# Tuning a minibinder against a methyltransferase

The target is a methyltransferase from *Amycolatopsis keratiniphila*, possibly just one domain of it.

Target sequence: MAASLVGVDNSAPMLQVFRRKGVPGNVTLVEADFRDPLPFRMSFDVAYSALGSFAYCATKEELVAALAGVADRVSPGSPLCFEYYSAETYRMLLRSGGFTISSSSGNPVSIELAQPSGGDVMTMRTTTSTEAGAVTLDENVLLLGPDELADGLRRAGWELSESHIQRGHPFDWFMARKKQ

Starting minibinder, 69 residues: MSEKEKEFEDFVKNPKKPDDEEDLKKLLRFFKNIIFFINFKDKTVKNLKEIRKEVLKIIKEIFLDEIKQ

A model of the two together, with the target as the first chain:
């Protein structure tokens, strides 16, 4: 085995589905919310966050606290690699009010986007239309540009090393290193 | 069980082997708030250009290609 891995997610049902399939001996799945103090003290070589998980913090201050908590679990100089909702892409999509895609089942999925005046939070309403009816999920996304992310990282004990801005893509990705 | 949980369960039972980053991201959307902490067996992996690729490869191997039960 090339690595050991701890996965932290707050969805017990999703973790349980994967556990029923079988979890390799080098993998530990922990039910926890990264916005809260993490329930372990091990030091790791790398932290990785996919698909903009940090953008589900309610405020920049909550994001800074979460990033500091992640920093406590890696060695000095170790990287954090993460994806974040692309502010450039979503500000363009906000002008259109949203977009439509197809699910893996071929059902239409509409995404309605709005941003209340004076705030950083984008609301996202996802509606999937099936023959049985429509299912709607409402989400709040903290929409921060690269300069605002760099500031939050600095406040949380990280130094931003790389920014990869993916024009037209839903996510940008970034590399930061823990200070010291 | 929600529709998302049923979709994830079906995907796990009959995985299409993801061949690239996009297929892995389809899997990871089921873990919306997931963070991974990783220790490498070979500590010589230090190149930032390669770290993201290596991390995604490890996650894919653990979750899709290398899980043996």
């Amino acid at each position: 085995m090339a690595a050991s891995l701890v996965g932290v997610d707050n969805s017990a049902p999703m973790l349980q589905v994967f556990r029923r399939k079988g979890v390799p001996g080098n993998v530990t799945l922990v039910e926890a919310d990264f916005r809260d103090p993490l329930p372990f003290r091990m030091s790791f070589d790398v932290a990785y966050s996919a698909l903009g998980s940090f953008a589900y913090c309610a405020t920049k201050e909550e994001l800074v606290a979460a990033l500091a908590g992640v920093a406590d679990r890696v060695s000095p100089g170790s990287p954090l690699c993460f994806e974040y909702y692309s502010a450039e892409t979503y500000r363009m999509l906000l002008r259109s009010g949203g977009f439509t895609i197809s699910s893996s089942s071929g059902n239409p999925v509409s995404i309605e986007l709005a941003q209340p005046s004076g705030g950083d939070v984008m609301t996202m309403r996802t509606t999937t239309s099936t023959e049985a009816g429509a299912v709607t999920l409402d989400e709040n996304v903290l929409l921060l540009g690269p300069d605002e992310l760099a500031d939050g990282l600095r406040r949380a004990g990280w130094e931003l090393s790389e920014s990869h801005i993916q024009r037209g893509h839903p996510f940008d990705w970034f590399m930061a290193r823990k200070k010291q | 069980m929600s529709e998302k949980e049923k979709e994830f369960e079906d995907f796990v039972k009959n995985p299409k082997k993801p061949d690239d980053e996009e297929d892995l991201k389809k899997l990871l959307r089921f873990f919306k708030n997931i963070i991974f902490f990783i220790n490498f067996k070979d500590k010589t992996v230090k190149n930032l250009k390669e770290i993201r690729k290596e991390v995604l490869k490890i996650i894919k191997e653990i979750f899709l290609d290398e899980i043996k039960q």

At the site, binder residues 35–40 form a strand that pairs with the target's backbone along Ser4–Val8 and Asp45–Tyr48. Binder helices and loops cover the surrounding surface, including the target helix bearing Met14, Phe18 and Lys21. All structures and outcomes here are computed rather than measured, so real binding may differ.

## Glu9Asp

Is the binder mutation Glu9Asp affinity-enhancing, affinity-reducing or affinity-neutral?

Result: Affinity-neutral, as predicted. The shorter side chain loses a salt bridge to target Arg20 and contact with Val17, suggesting that neither matters much. The starting design remains the running best.

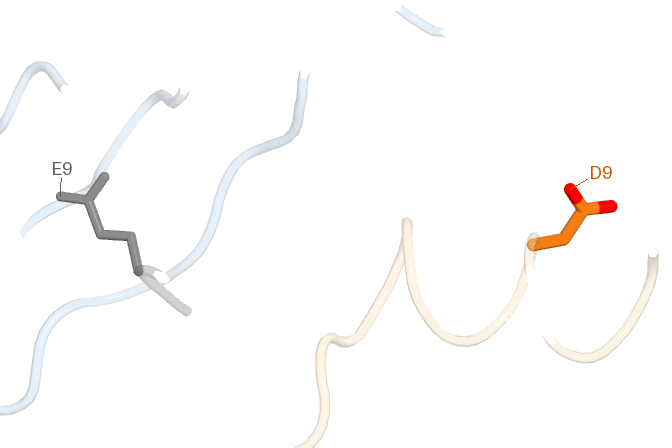
Glu9Asp, with the old side chain gray and the new one orange; target residues, otherwise blue, are too distant to appear. Dashes in these pictures mark polar contacts in a single prediction; the text follows the consensus of the predictions, so the two can differ.

## Asp65Tyr

Does Asp65Tyr reduce affinity for the target?

Result: No, predicted affinity rises. Asp65, in the binder's third helix, has no steady partner. Tyrosine lies against target Gly22, Val23 and Pro24 and makes a backbone hydrogen bond with Lys21. Its broad ring probably suits this uncharged loop better than a carboxylate does. This variant becomes the running best.

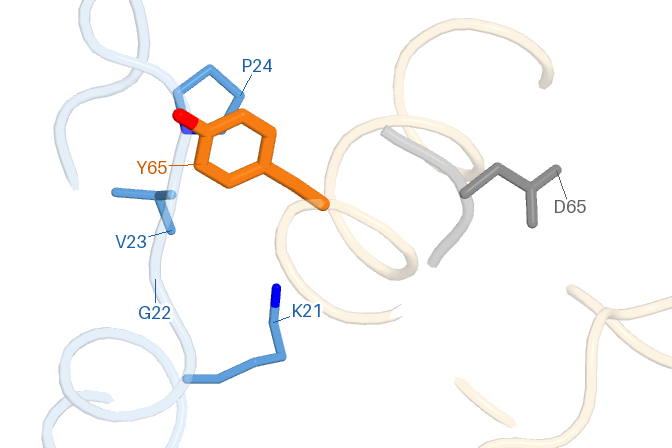
Asp65Tyr beside target Lys21, Gly22, Val23 and Pro24.

## Glu5Gln + Glu9Ser + Lys32Thr

How would binding shift with Glu5Gln + Glu9Ser + Lys32Thr?

Result: It is predicted to weaken sharply. The two first-helix positions let go of target Pro13, Met14, Val17 and Arg20. In the binder's loop, Thr32 still touches target Tyr56 but loses a backbone hydrogen bond to Ser53 and a salt bridge to Glu139. No single mutation can be blamed, and none is kept.

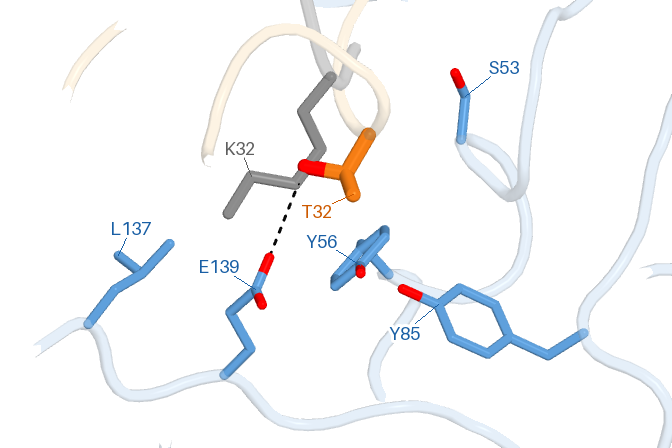
Lys32Thr with target Ser53, Tyr56, Tyr85, Leu137 and Glu139.

## Phe31Thr

How is binding affected by Phe31Thr?

Result: Negatively, in the prediction. This loop position still touches target Asp9 and Met14 but no longer reaches Phe18. Small, polar threonine probably cannot replace the aromatic packing, so the binder keeps Phe31.

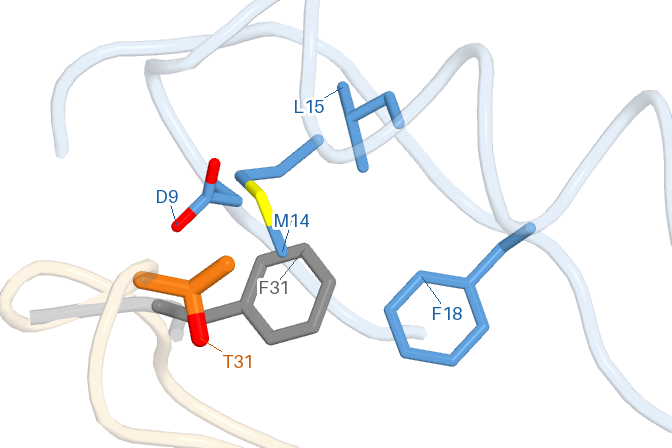
Phe31Thr with target Asp9, Met14, Leu15 and Phe18.

## Glu66Ile

Is Glu66Ile likely to harm binding?

Result: No, it is predicted to help. Glutamate in the third helix only grazes target Lys21, whereas isoleucine nestles against Val17, Phe18 and Lys21. A branched hydrocarbon plausibly suits this patch, including the lysine's nonpolar stem. Ile66 joins Tyr65 in the running best.

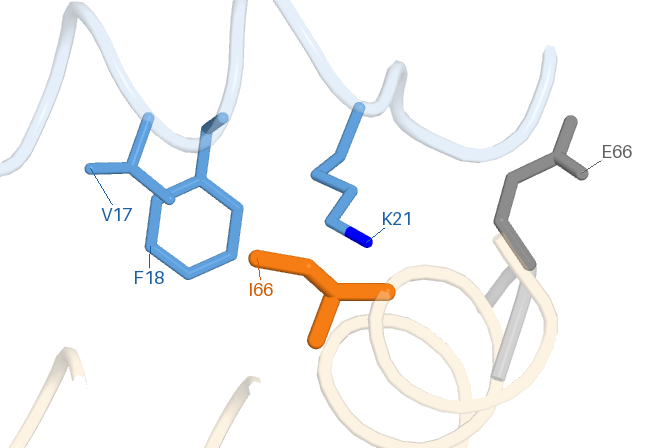
Glu66Ile against target Val17, Phe18 and Lys21.

## Ile51Leu

Is Ile51Leu a good idea or a bad idea for binding?

Result: A bad idea; modelled binding drops. Both side chains contact target Val46, Pro79 and Cys81 from the third helix, so the local contacts do not explain the loss. Ile51 stays.

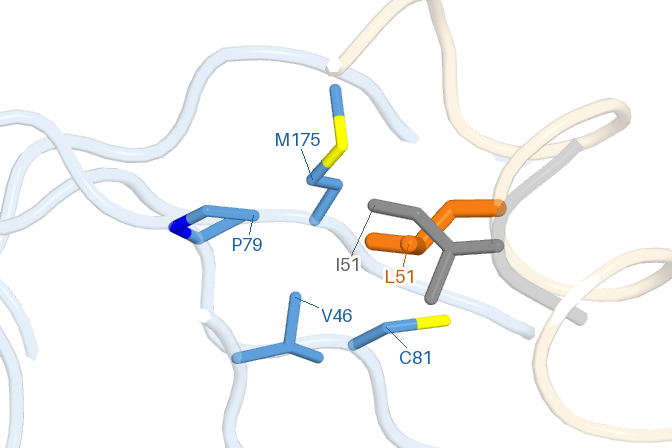
Ile51Leu among target Val46, Pro79, Cys81 and Met175.

## Lys25His + Ile34Arg + Phe40Tyr

Would you class Lys25His + Ile34Arg + Phe40Tyr as affinity-enhancing, affinity-reducing or affinity-neutral?

Result: Affinity-reducing, by prediction. His25, in the second helix, loses the salt bridge to target Glu83. The loop's Arg34 gains hydrogen bonds to target Ala50 and Leu51, while the strand's Tyr40 trades packing against target Ala2 for Asp45. The lost charge pair may contribute, but the effects are entangled. All three are dropped.

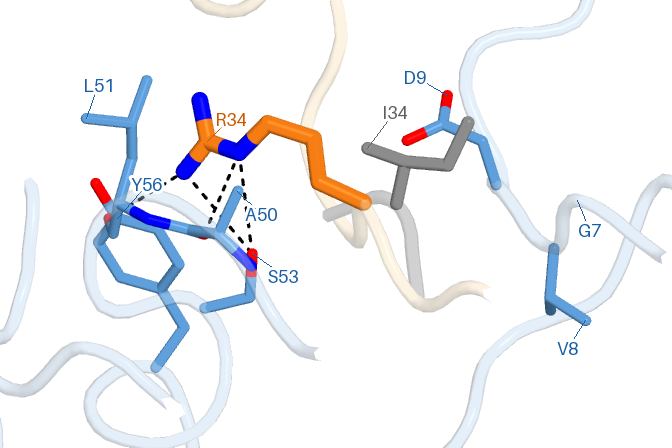
Ile34Arg with target residues including Asp9, Ala50, Leu51 and Ser53.

## Leu56Trp

Does Leu56Trp lower the binder's affinity?

Result: No, computed affinity stays about level. Leucine in the third helix just brushes target Tyr48; tryptophan hydrogen-bonds to it and rests against Ala50. The added contacts bring no evident gain, and Leu56 remains.

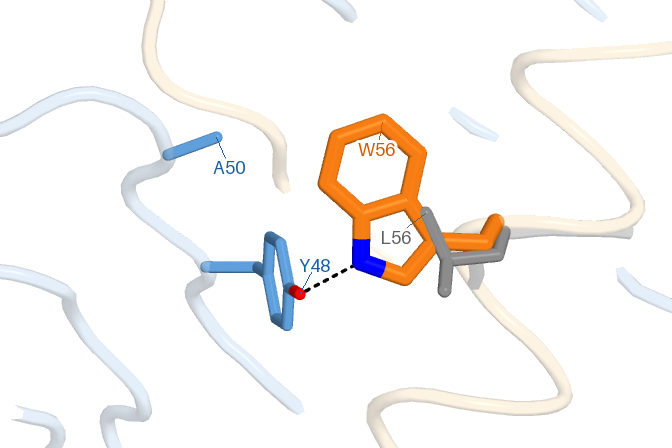
Leu56Trp beside target Tyr48 and Ala50.

## Gln69Asn

How would binding shift if the binder took on Gln69Asn?

Result: It is not expected to shift. The shorter terminal residue gives up packing against target Lys21 but retains a backbone hydrogen bond to it. The running best is unchanged.

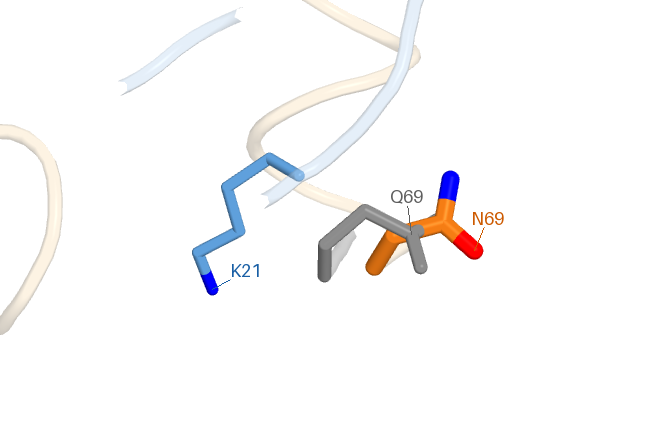
Gln69Asn beside target Lys21.

## Ile34Phe + Lys46Ile + Asn47Met

How does Ile34Phe + Lys46Ile + Asn47Met affect binding?

Result: Very negatively, in the model. All three lie in binder loops. Position 34 gains contact with target Gly7 and Leu15 but loses its backbone hydrogen bond to Ser53. Ile46 adds packing against target Asp45 and Pro79, while Met47 only skims target Arg177. The binder's strand also loses contacts, so the bulky ring might disturb its seating, though no mutation is isolated. None is carried forward.

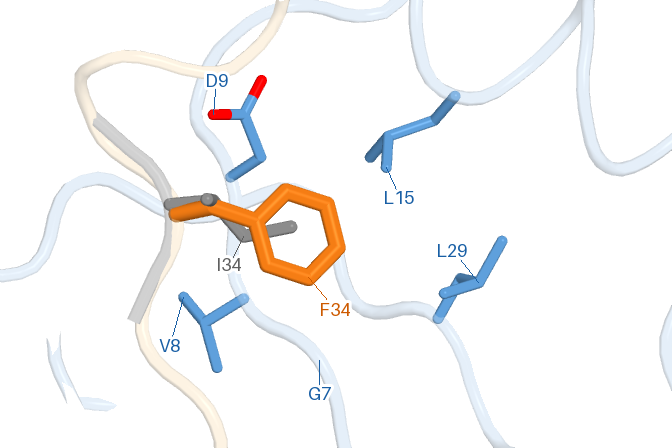
Ile34Phe among target Gly7, Val8, Asp9, Leu15 and Leu29.

## Asp10Glu + Lys32Asp + Asn47Ser

Is Asp10Glu + Lys32Asp + Asn47Ser likely to be harmful to binding?

Result: No, the prediction is a benefit. In the running best, binder Lys32 makes only a backbone hydrogen bond to target Asp9. Aspartate keeps it, adds a backbone-to-backbone bond with target Asn10, and fits against Asn10 and Ser11. Binder position 10 still has no steady contact, and 47 remains marginal. A closer loop fit is a plausible cause, but credit belongs to the trio, which enters the running best.

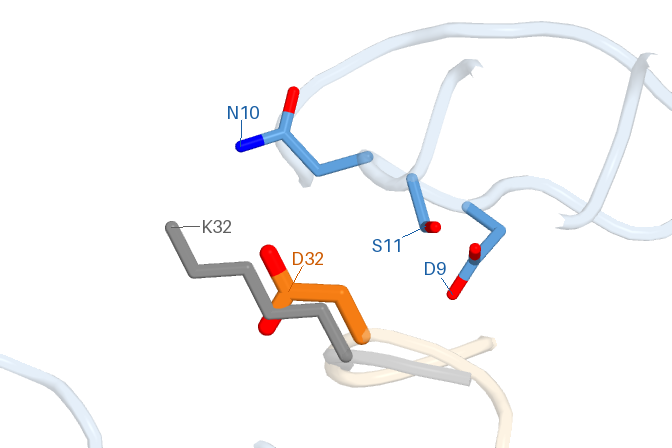
Lys32Asp with target Asp9, Asn10 and Ser11.

## Lys25Leu

Good idea or bad idea for binding: Lys25Leu?

Result: Bad idea; predicted binding falls. Leucine cannot form lysine's salt bridge to target Glu83 and scarcely reaches Leu51. This suggests that a long, positive side chain matters here, consistent with the histidine-containing variant. Lys25 stays.

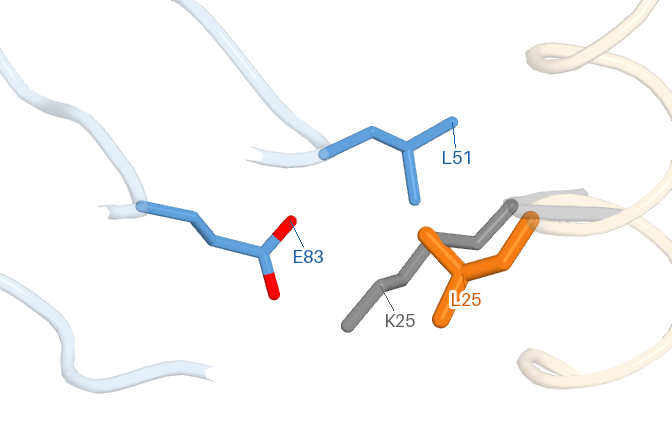
Lys25Leu with target Leu51 and Glu83.

## Val45Glu

Does Val45Glu count as affinity-enhancing, affinity-reducing or affinity-neutral?

Result: Affinity-reducing, as computed. The loop valine lightly touches target Arg177. Despite its complementary charge, glutamate finds no steady partner: a nearby arginine does not guarantee a salt bridge. Val45 is retained.

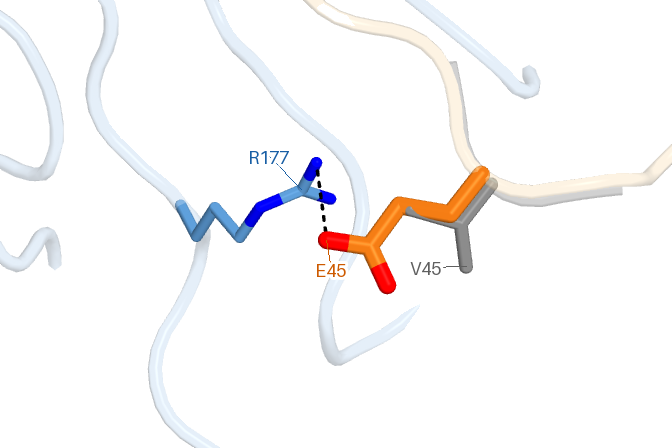
Val45Glu near target Arg177.

## Thr44Ile

Does Thr44Ile reduce affinity?

Result: Yes, it reduces predicted affinity. Neither side chain steadily contacts the target from this loop. Binder Asp32 loses its hold on target Asn10, but the connection is unclear. Thr44 stays.

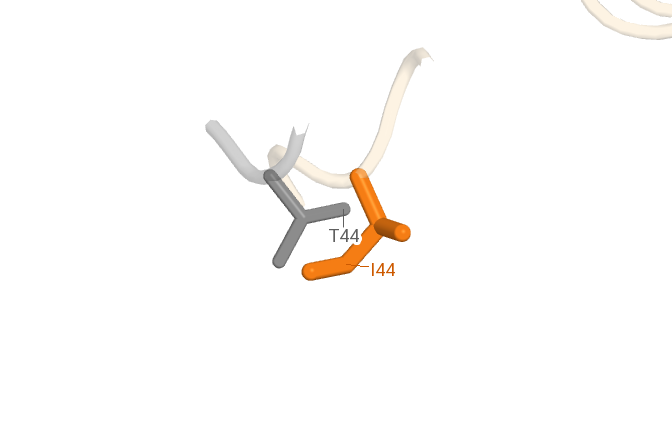
Thr44Ile, with no target residue near enough to draw.

## Pro15Ile + Lys25Leu + Gln69Asn

How would binding respond to Pro15Ile + Lys25Leu + Gln69Asn?

Result: It is expected to weaken. Loop position 15 has no steady contact either way, Asn69 only grazes target Lys21, and Leu25 again forfeits the bridge to target Glu83. Lys25Leu is unfavorable alone, making it the likeliest cause. The variant is set aside.

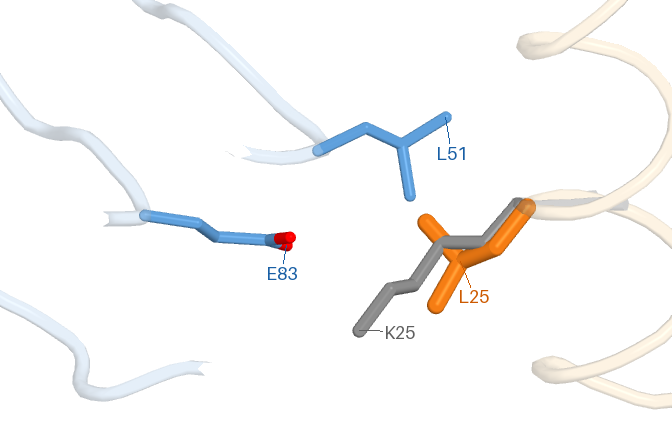
Lys25Leu within the triple variant, beside target Leu51 and Glu83.

## Gln69Asn on the updated binder

How is binding affected by Gln69Asn alone, now that the running best has changed?

Result: Hardly at all, by prediction. Packing against target Lys21 gives way to a backbone hydrogen bond, apparently an even trade. Gln69 stays.

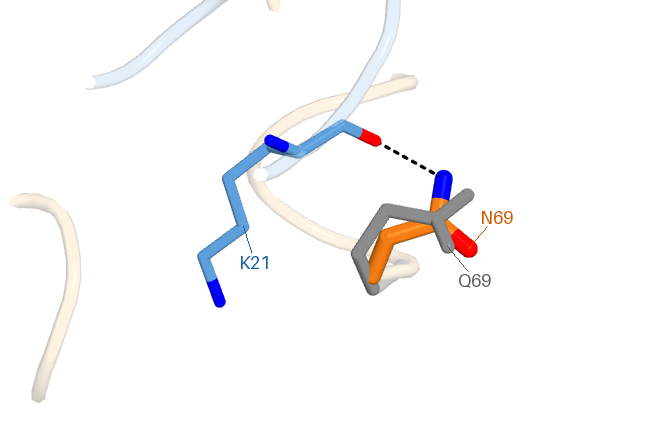
Gln69Asn with target Lys21.

## The overall best design

The best design carries Asp10Glu + Lys32Asp + Asn47Ser + Asp65Tyr + Glu66Ile. It is predicted to bind far better than the start, and its interface is modelled with confidence.

Final sequence: MSEKEKEFEEFVKNPKKPDDEEDLKKLLRFFDNIIFFINFKDKTVKSLKEIRKEVLKIIKEIFLYIIKQ

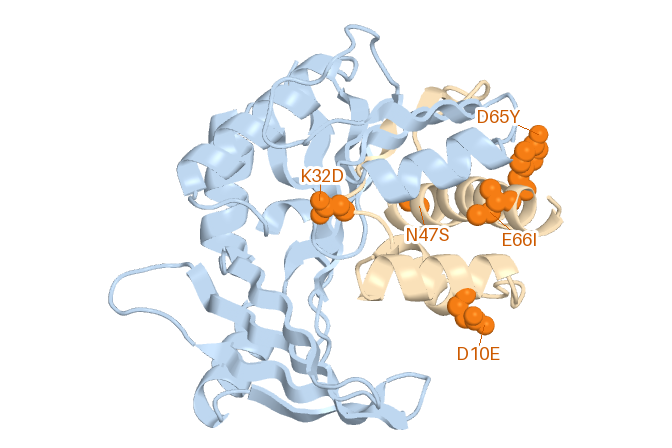
The final complex, with the target pale blue, the binder pale orange and the mutated side chains as orange spheres.

## What this target wants

The predictions favor a hydrophobic binder strand paired with the target's backbone, with binder Phe37 surrounded by target residues including Val8, Leu38, Phe44 and Val70. That core's role is inferred from its contacts, since positions 35–39 are never mutated.

Around it, they favor binder Tyr65 against the target's Gly22–Pro24 loop, and both hydrophobic Ile66 and aromatic Phe31 against target Phe18. They also favor binder Lys25 opposite target Glu83, and isoleucine over leucine at 51. Binder Asp32 beside target Asn10 looks useful, though it is tested only in combination.

The predictions argue against removing the binder's charge at 25, replacing the ring at 31 with threonine, or introducing Thr44Ile or Val45Glu. Larger side chains at binder position 34 also deserve caution, as both appear only in unfavorable combinations.